# Side-chain changes in a minibinder for a Mytilus Sushi domain-containing protein

The target was a Sushi domain-containing protein from Mytilus.

Target sequence: MQSYDLKPLNVYIILREIVTCTNSLTVFGATFTPLLTNATAGDIIPYQCVPGFESITNTGDIKCQGNGTWSTPSDPCQKCGTYSANYETRAGKYFFPPQTLMSWYPTTTGSPTYITATYCKSSCTSRPDFTCVAAYHKPGFCLHVWIRIEEDINLYAPYYYNNTDYVEFIRLCL

Starting binder sequence: MTPAERRKASYYLLLSHLGLEGEFADFLRRNGIDFDAIDDADEVRDVFQAFIDAAARENARRQ

Predicted complex (target, then binder):
Amino acid sequence: MQSYDLKPLNVYIILREIVTCTNSLTVFGATFTPLLTNATAGDIIPYQCVPGFESITNTGDIKCQGNGTWSTPSDPCQKCGTYSANYETRAGKYFFPPQTLMSWYPTTTGSPTYITATYCKSSCTSRPDFTCVAAYHKPGFCLHVWIRIEEDINLYAPYYYNNTDYVEFIRLCL
Amino acid sequence: MTPAERRKASYYLLLSHLGLEGEFADFLRRNGIDFDAIDDADEVRDVFQAFIDAAARENARRQ
């Protein structure tokens, strides 16, 4: 450090502004751990694809750039190329979307006891008419969907409910 | 059954499983809709869609 006096430090040392990325960040089909807060230029933030989304190498990140903007994702998440017969379970959620995006059981009166968690998942897996990507279940009820809220969070979040009677089965990639 | 009647029956079953019968009845009353009198299947679908959207708006407001 070559400062000879305490005259305004800005005369002899030019302080560079710290560039930050303060905009809300969402990455399609991805989540961050830990949750993003304030980032500065040069920061590289890894992300993970959410269940039912995948990337080529599973090593994706984003960068806070020198101009204060987020880079594009290095390994973008996409919906599964092929869906498996395996599911991740989340308690306490259901999705009641626009009716063109769902189908449900039972289709006749009563609460048939055969509509179990296993039935709800296996009938999603084997569905011949559309690719079922998630299912919502309580004993005697099953609802299948062919879209995930992550496909447009702003549009679909209002249709996504907290309700402790339900479990969400998220269909995983092969 | 007619297509409209079949749709109404399916929607009432769904409402029963979701526990939303009262909410749907309130929606119809607020909007002056005589749902059981509708005989056009597309109108039945459109009314039910309006209910789904109204429920979503209320859900978003509570969050």

All structures and outcomes described here were predicted by computation, and none was measured in an experiment.

Trial 1. The change L14E was a large setback for predicted binding compared with the starting design. Leu14, in the binder's first helix, had rested against the target's aromatic Phe96, Trp104 and Phe141. With glutamate there, the binder could not be placed reliably on the target. Burying a charge among these rings probably cost favorable interactions with water and offered little in return. The change was dropped.

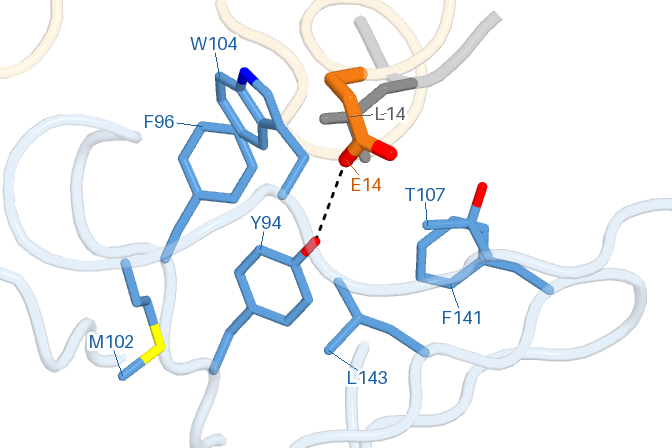
L14E beside target Phe96, Trp104 and Phe141, with the old side chain in gray, the new one in orange and target residues in blue. Here and below, any dashes link polar atoms that lie close in one sampled model; the text counts only contacts that most of the models share.

Trial 2. Set against N59E, the starting design remained by far the better predicted binder. Asn59, in the binder's third helix, had hydrogen-bonded to the target backbone at Pro158 and Tyr160 and lain against target Tyr161. The variant gave no dependable binding arrangement. An asparagine amide can donate hydrogen bonds to backbone carbonyls, whereas a charged glutamate side chain cannot, which may explain the loss.

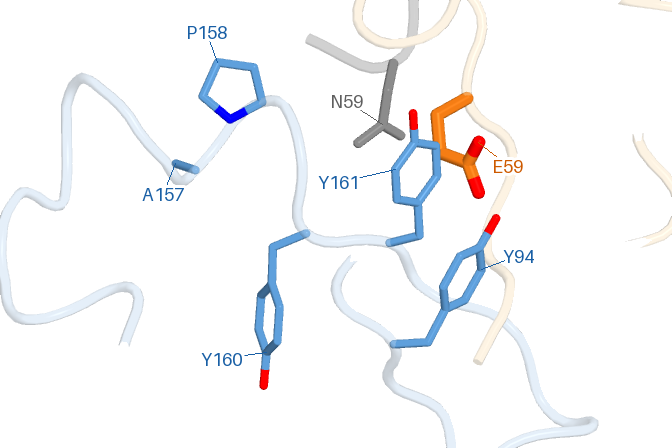
N59E near target Pro158, Tyr160 and Tyr161, with the variant laid onto the earlier design's pose.

Trial 3. Together, R45S, F51S and A56V seemed to hurt predicted binding badly. In the binder's third helix, Arg45 had made a backbone hydrogen bond to target Gln99, and Phe51 had grazed target Phe96. Binder Ala56 had nestled against target Pro158 and Tyr159 while its backbone bonded to target Tyr161. Valine may have crowded that spot, and the serines may have weakened the helix, but no trustworthy complex emerged and the effects could not be separated.

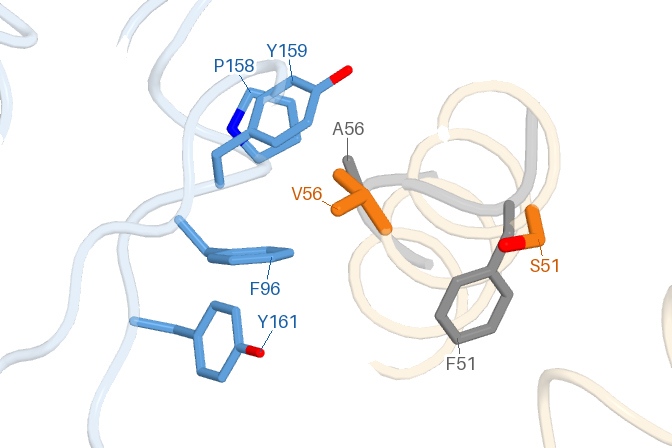
A56V and F51S with target Phe96, Pro158, Tyr159 and Tyr161.

Trial 4. When S10E, G19D and I52A were modeled, the complex was destabilized. Binder Ile52 had reached from the third helix to target Phe96, Gln99 and Tyr159, of which alanine reached only Phe96. Binder Leu18 also lost target Tyr166. The binder's new Glu10 only skimmed the target, and its loop position 19 made no lasting contact before or after. Reduced nonpolar packing at position 52 was a plausible cause, though it was not tested alone.

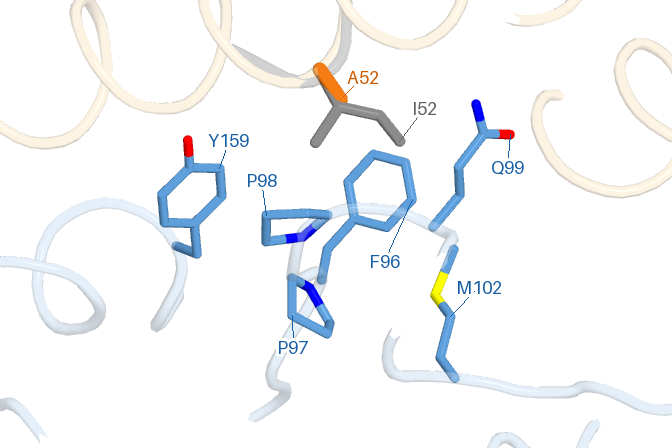
I52A with target Phe96, Gln99 and Tyr159.

Trial 5. I52R amounted to a large predicted setback. Arginine kept the contact with target Phe96, met target Pro98 and hydrogen-bonded to the backbone of target Pro97, but gave up target Gln99 and Tyr159. Binder Arg45 and Gln49 each lost a hydrogen bond with target Gln99, and binder Leu18 parted from target Tyr166. A long, charged side chain apparently unsettled a region that compact, nonpolar isoleucine had suited.

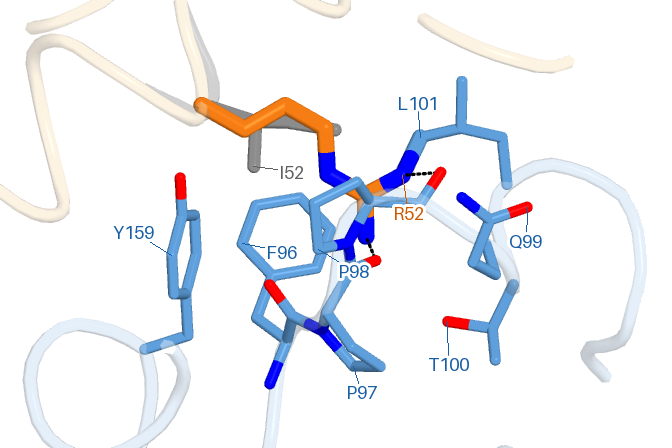
I52R with target Phe96, Pro97, Pro98, Gln99 and Tyr159.

Trial 6. Compared with a variant carrying K8R, H17Y and N59H, the starting design was predicted to be much the better binder. Binder Lys8 had made no persistent target contact. Binder His17, in the first helix, had touched target Pro106 and Phe141, with backbone hydrogen bonds to target Lys138 and Tyr166. The variant's placement was too uncertain to interpret. Losing the amide of binder Asn59 may have mattered, as in trial 2, but so may the larger ring at position 17.

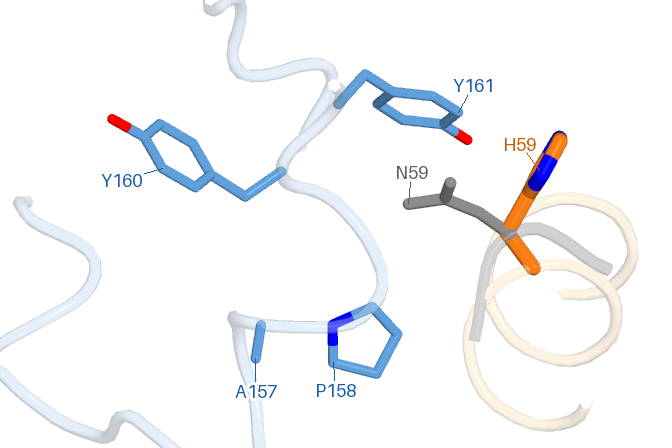
N59H near target Pro158, Tyr160 and Tyr161, with the variant laid onto the earlier design's pose.

Trial 7. L14F, L18K and Q49E appeared to do severe harm to modeled binding. Binder Leu18, a helical turn from Leu14, had lain among target Tyr94, Phe96, Phe141 and Tyr166, while binder Gln49 had hydrogen-bonded to target Gln99. No reliable complex was found. Lysine's charge probably suited the aromatic patch poorly, and phenylalanine may have been too bulky at position 14, although no single change could be blamed.

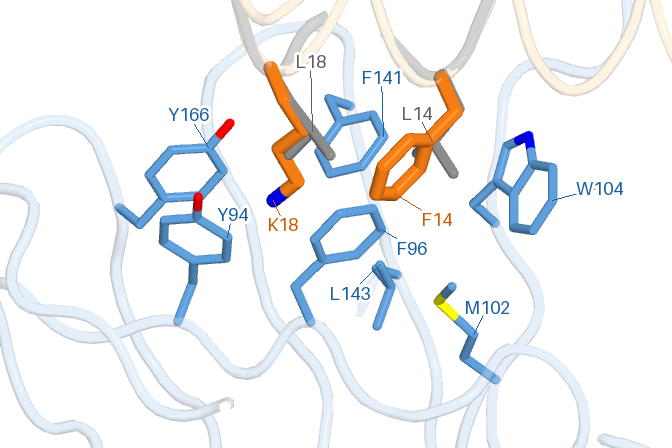
L18K and L14F near target Tyr94, Phe96, Trp104 and Phe141, with the variant laid onto the earlier design's pose.

Trial 8. Modeling H17F, E21P and N59R gave a less stable complex. Binder Phe17 kept histidine's contacts and added packing against target Lys138 and Gly140, while binder position 21 stayed out of the interface. Binder Arg59 still touched target Tyr161 but lacked asparagine's bonds to the target backbone, and binder Ala55 and Ala56 lost their backbone bonds to that tyrosine. These losses, or strain from a proline in the second helix, may have outweighed the added packing.

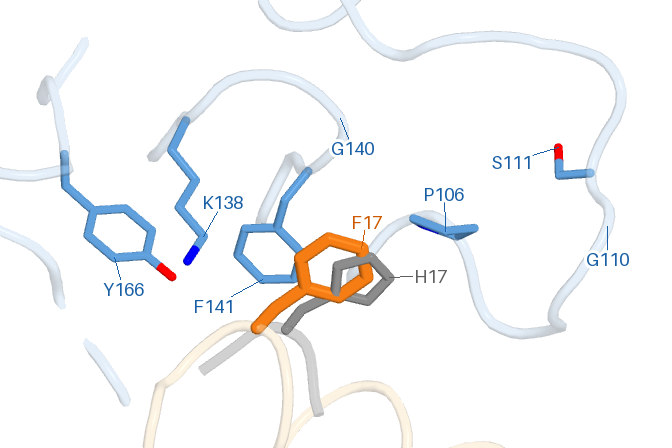
H17F with target Pro106, Lys138, Gly140 and Phe141.

Trial 9. R45Y was an improvement in predicted binding. Binder position 45 kept its backbone hydrogen bond to target Gln99, and the new tyrosine also lay against that glutamine. A flat ring offers a broad surface and has less flexibility to lose on binding than arginine, which may account for the gain. R45Y was carried forward, and this variant replaced the starting design as the best design so far.

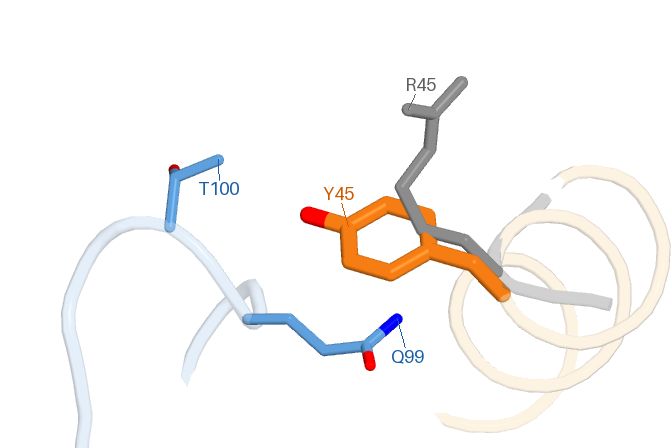
R45Y with target Gln99 and Thr100.

Trial 10. Against F48Y, the best design so far was expected to remain the stronger binder by a wide margin. Phe48, in the binder's third helix, had pressed against target Phe96 and Gln99, whereas tyrosine only brushed target Phe96 and Met102. Binder Tyr11 lost target Trp104, binder Leu20 lost target Phe96, and binder Tyr45 lost its backbone bond to target Gln99. The added hydroxyl probably found too little room, so that one extra group disturbed contacts on all three helices.

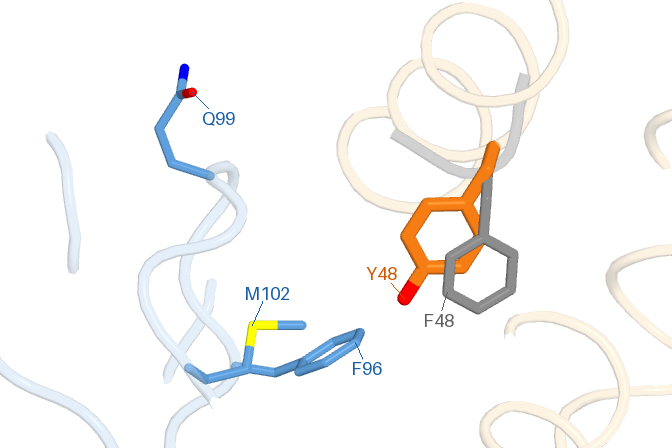
F48Y with target Phe96, Gln99 and Met102.

Trial 11. L20W, I52W and N59I seemed to weaken predicted binding greatly. Binder position 20, in the second helix, exchanged target Phe96 for Tyr161. Binder Trp52 touched target Phe96 and Met102 and bonded to the target backbone at Phe96 and Pro97, but left target Gln99 and Tyr159. Binder Ile59 retained only the packing with target Tyr161. Binder Leu18, Phe48 and Gln49 lost contacts too, suggesting that the bulky tryptophans had displaced their neighbors, though the missing asparagine could also have been responsible.

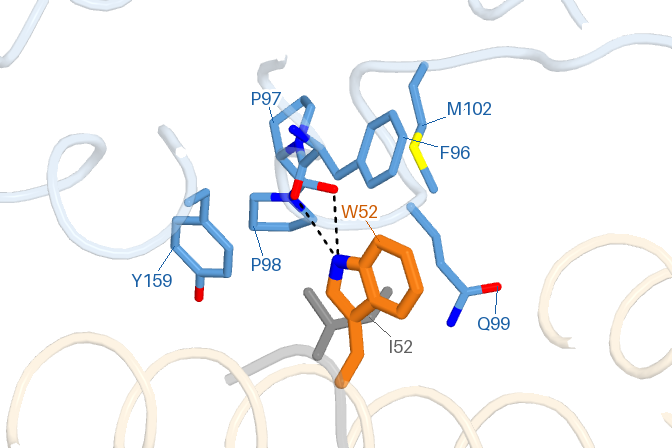
I52W with target Phe96, Pro97, Met102 and Tyr159.

Trial 12. When Y11H, Q49E and A55G were modeled, the complex lost stability. At binder position 11, in the first helix, histidine preserved the hydrogen bond to target Gln99 but not tyrosine's packing against target Gln99 and Trp104. Binder Glu49 and Gly55 kept the earlier contacts, while binder Leu18 lost target Tyr94. The smaller ring was the most visible suspect, but the new charge and glycine's weak preference for helices may have contributed.

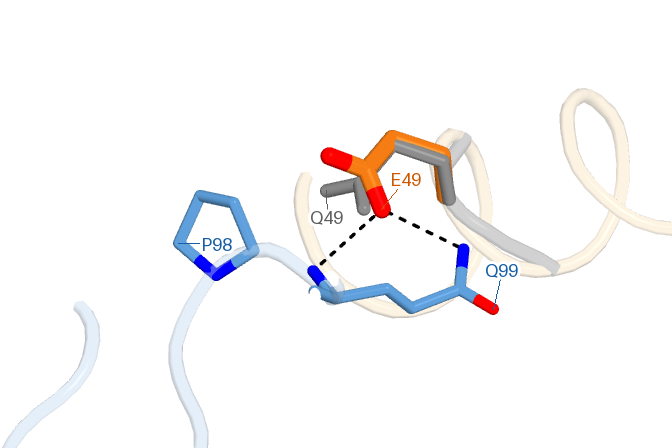
Q49E with target Pro98 and Gln99.

Trial 13. L14Y was a setback in the predictions. Tyrosine kept leucine's target partners, Phe96, Trp104 and Phe141, and added target Met102. Binder Phe51 gained contact with target Phe96, but binder Leu18 lost target Phe141. Taken with trial 1, this suggested that the site preferred leucine's size and wholly nonpolar character, even over a side chain that reached further.

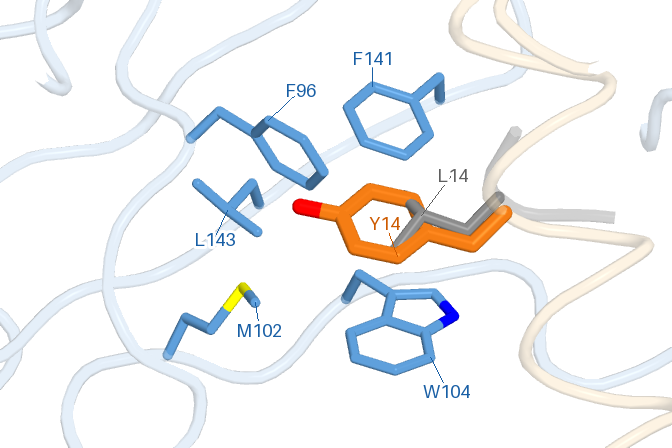
L14Y with target Phe96, Met102, Trp104 and Phe141.

Trial 14. With S10T, the best design so far was roughly matched as a predicted binder. Ser10, in the binder's first helix, had made only glancing contact with target Trp104 and Thr107. Threonine, larger by a methyl group, settled against both. The closer contact brought no clear benefit, and the change was not kept.

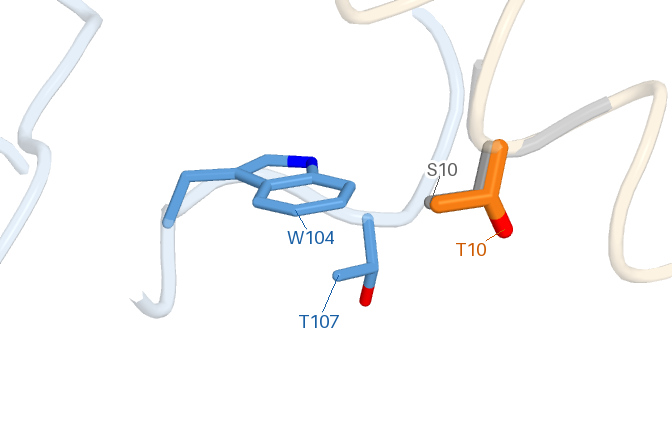
S10T with target Trp104 and Thr107.

Trial 15. Q49R appeared to damage computed binding heavily. Gln49, in the binder's third helix, had leaned on target Pro98 and hydrogen-bonded to both the backbone and side chain of target Gln99. Arginine kept only the proline contact. Binder Tyr11 also lost its hold on target Gln99, although binder Ile52 gained target Pro98. Glutamine's length and ability to accept a hydrogen bond probably mattered, since glutamate, which shares both, had preserved these bonds in trial 12.

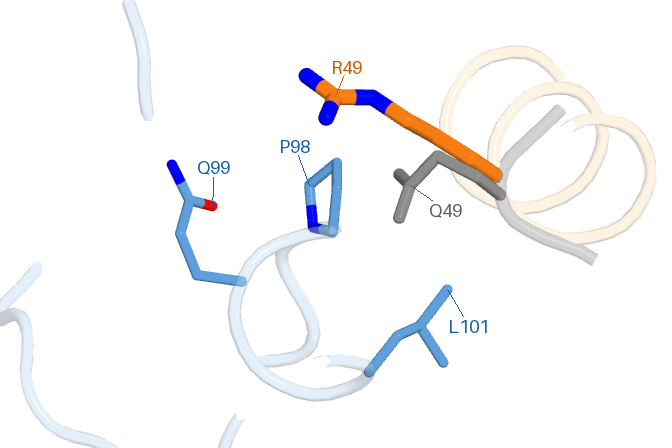
Q49R with target Pro98, Gln99 and Leu101.

Trial 16. S10F destabilized the modeled complex. Where serine had lightly touched target Trp104 and Thr107, phenylalanine lay against the tryptophan, and binder Tyr11 lost its own contact with it. Binder Leu13 traded target Thr108 for Trp104, and binder Leu18 lost target Tyr94. A position that had tolerated threonine seemed unable to take a large ring without disturbing its neighbors.

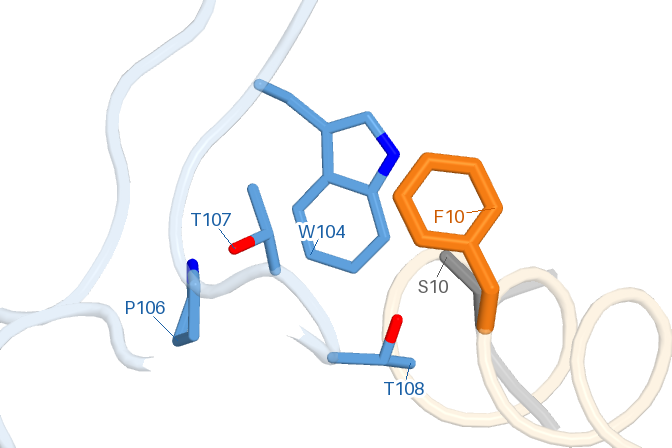
S10F with target Trp104, Pro106, Thr107 and Thr108.

Trial 17. Y45V, D53Y and A60V together were a predicted step backward. Binder Val45 kept the backbone bond to target Gln99 but lost the packing gained in trial 9. At binder position 53, a hydrogen bond to target Tyr159 gave way to packing against it. Binder Val60 touched target Pro158 as alanine had, and binder Ile52 gained target Pro98. Either the lost ring or the lost hydrogen bond could have explained the decline.

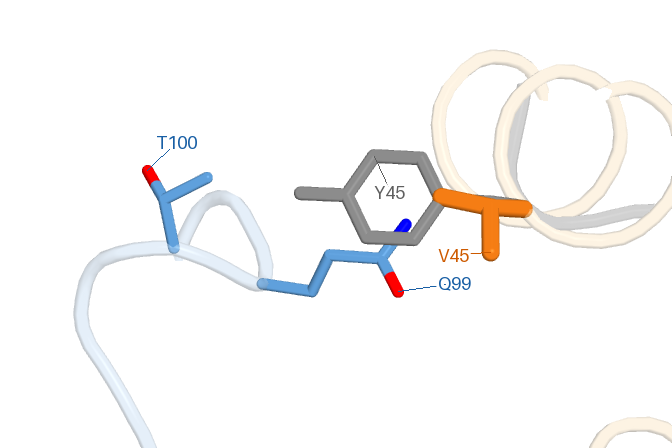
Y45V with target Gln99 and Thr100.

Trial 18. With S10A, H17N and E23R, the best design so far was outperformed as a predicted binder. Binder Ala10 sat against target Thr107, which serine had only grazed. Binder Asn17 kept the backbone bonds to target Lys138 and Tyr166 and the contact with target Phe141, while its other packing moved from target Pro106 to Lys138. Binder Arg23, in the second helix, newly brushed target Tyr161. Elsewhere, binder Leu18 gained a backbone bond to target Tyr94, and target Tyr161 gained packing from binder Leu20 and a hydrogen bond from binder Asn59. In exchange, binder Ala55 and Ala56 lost their backbone bonds to target Tyr161, and Asn59 its bond to target Tyr160. The interface may have settled into a better overall fit, but no change could be credited alone. All three were carried forward.

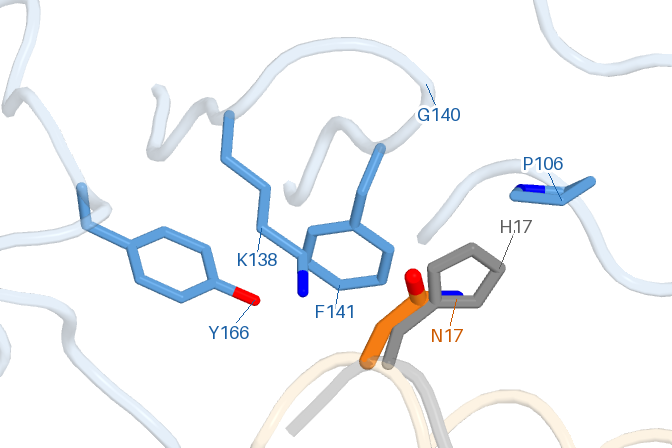
H17N with target Pro106, Lys138, Phe141 and Tyr166.

Trial 19. T2S, L14M and N59Q seemed to hurt predicted binding severely. The binder shifted on the target: its Met14 made no lasting contact in place of leucine's with target Phe96, Trp104 and Phe141, and its Gln59 no longer held target Pro158 or Tyr161. Binder Leu18 lost its bond to target Tyr94, and binder Leu20 lost target Tyr161. Binder position 2 was outside the interface in both designs, so the chemically mild changes at 14 and 59 were the likelier causes. None was kept.

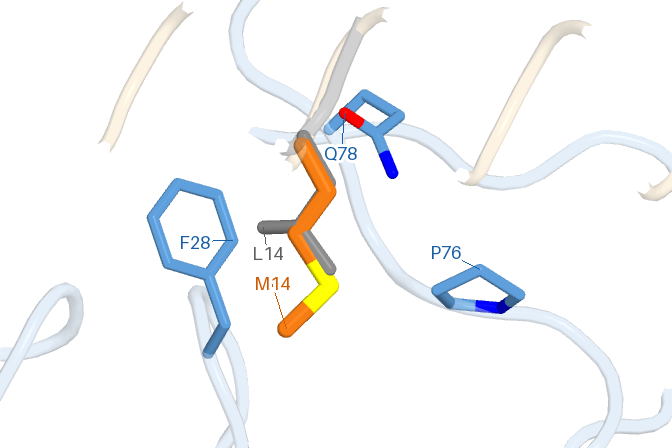
L14M with target Phe28, Pro76 and Gln78, with the old binder laid onto the new pose.

The best design overall came from trial 18 and carried S10A, H17N, E23R and R45Y. It was predicted to bind far better than the starting design, and its interface was modeled with confidence.

Final binder sequence: MTPAERRKAAYYLLLSNLGLEGRFADFLRRNGIDFDAIDDADEVYDVFQAFIDAAARENARRQ

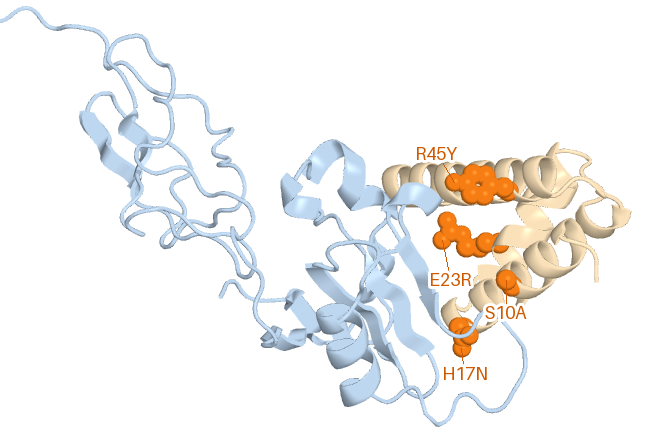
The whole final complex, with the target in pale blue, the binder in pale orange and side chains that differ from the start as orange spheres.

The predictions favored closely fitted nonpolar side chains over the target's aromatic patch of Tyr94, Phe96, Trp104 and Phe141. Binder Leu14, Leu18, Leu20, Phe48 and Ile52 supplied them, and all met target Phe96. Single changes supported leucine at 14, phenylalanine at 48 and isoleucine at 52.

Around that patch, they favored specific polar contacts. Target Gln99 was held by tyrosines at binder positions 11 and 45 and a hydrogen-bonding glutamine at 49. The target stretch from Pro158 to Tyr161 was met by the short amide of binder Asn59, alongside binder Asp53, Ala56 and Ala60. Binder position 10 suited a small side chain, although its alanine, like Asn17 and Arg23, was favored only as part of a group.

The predictions argued against charge at binder positions 14 and 52, tyrosine at 14 or 48, a large ring at 10, arginine at 49 and glutamate at 59. Every variant that replaced binder Leu14, Ile52 or Asn59 fared worse, so the predictions favored keeping these residues and adding packing where it left their contacts intact.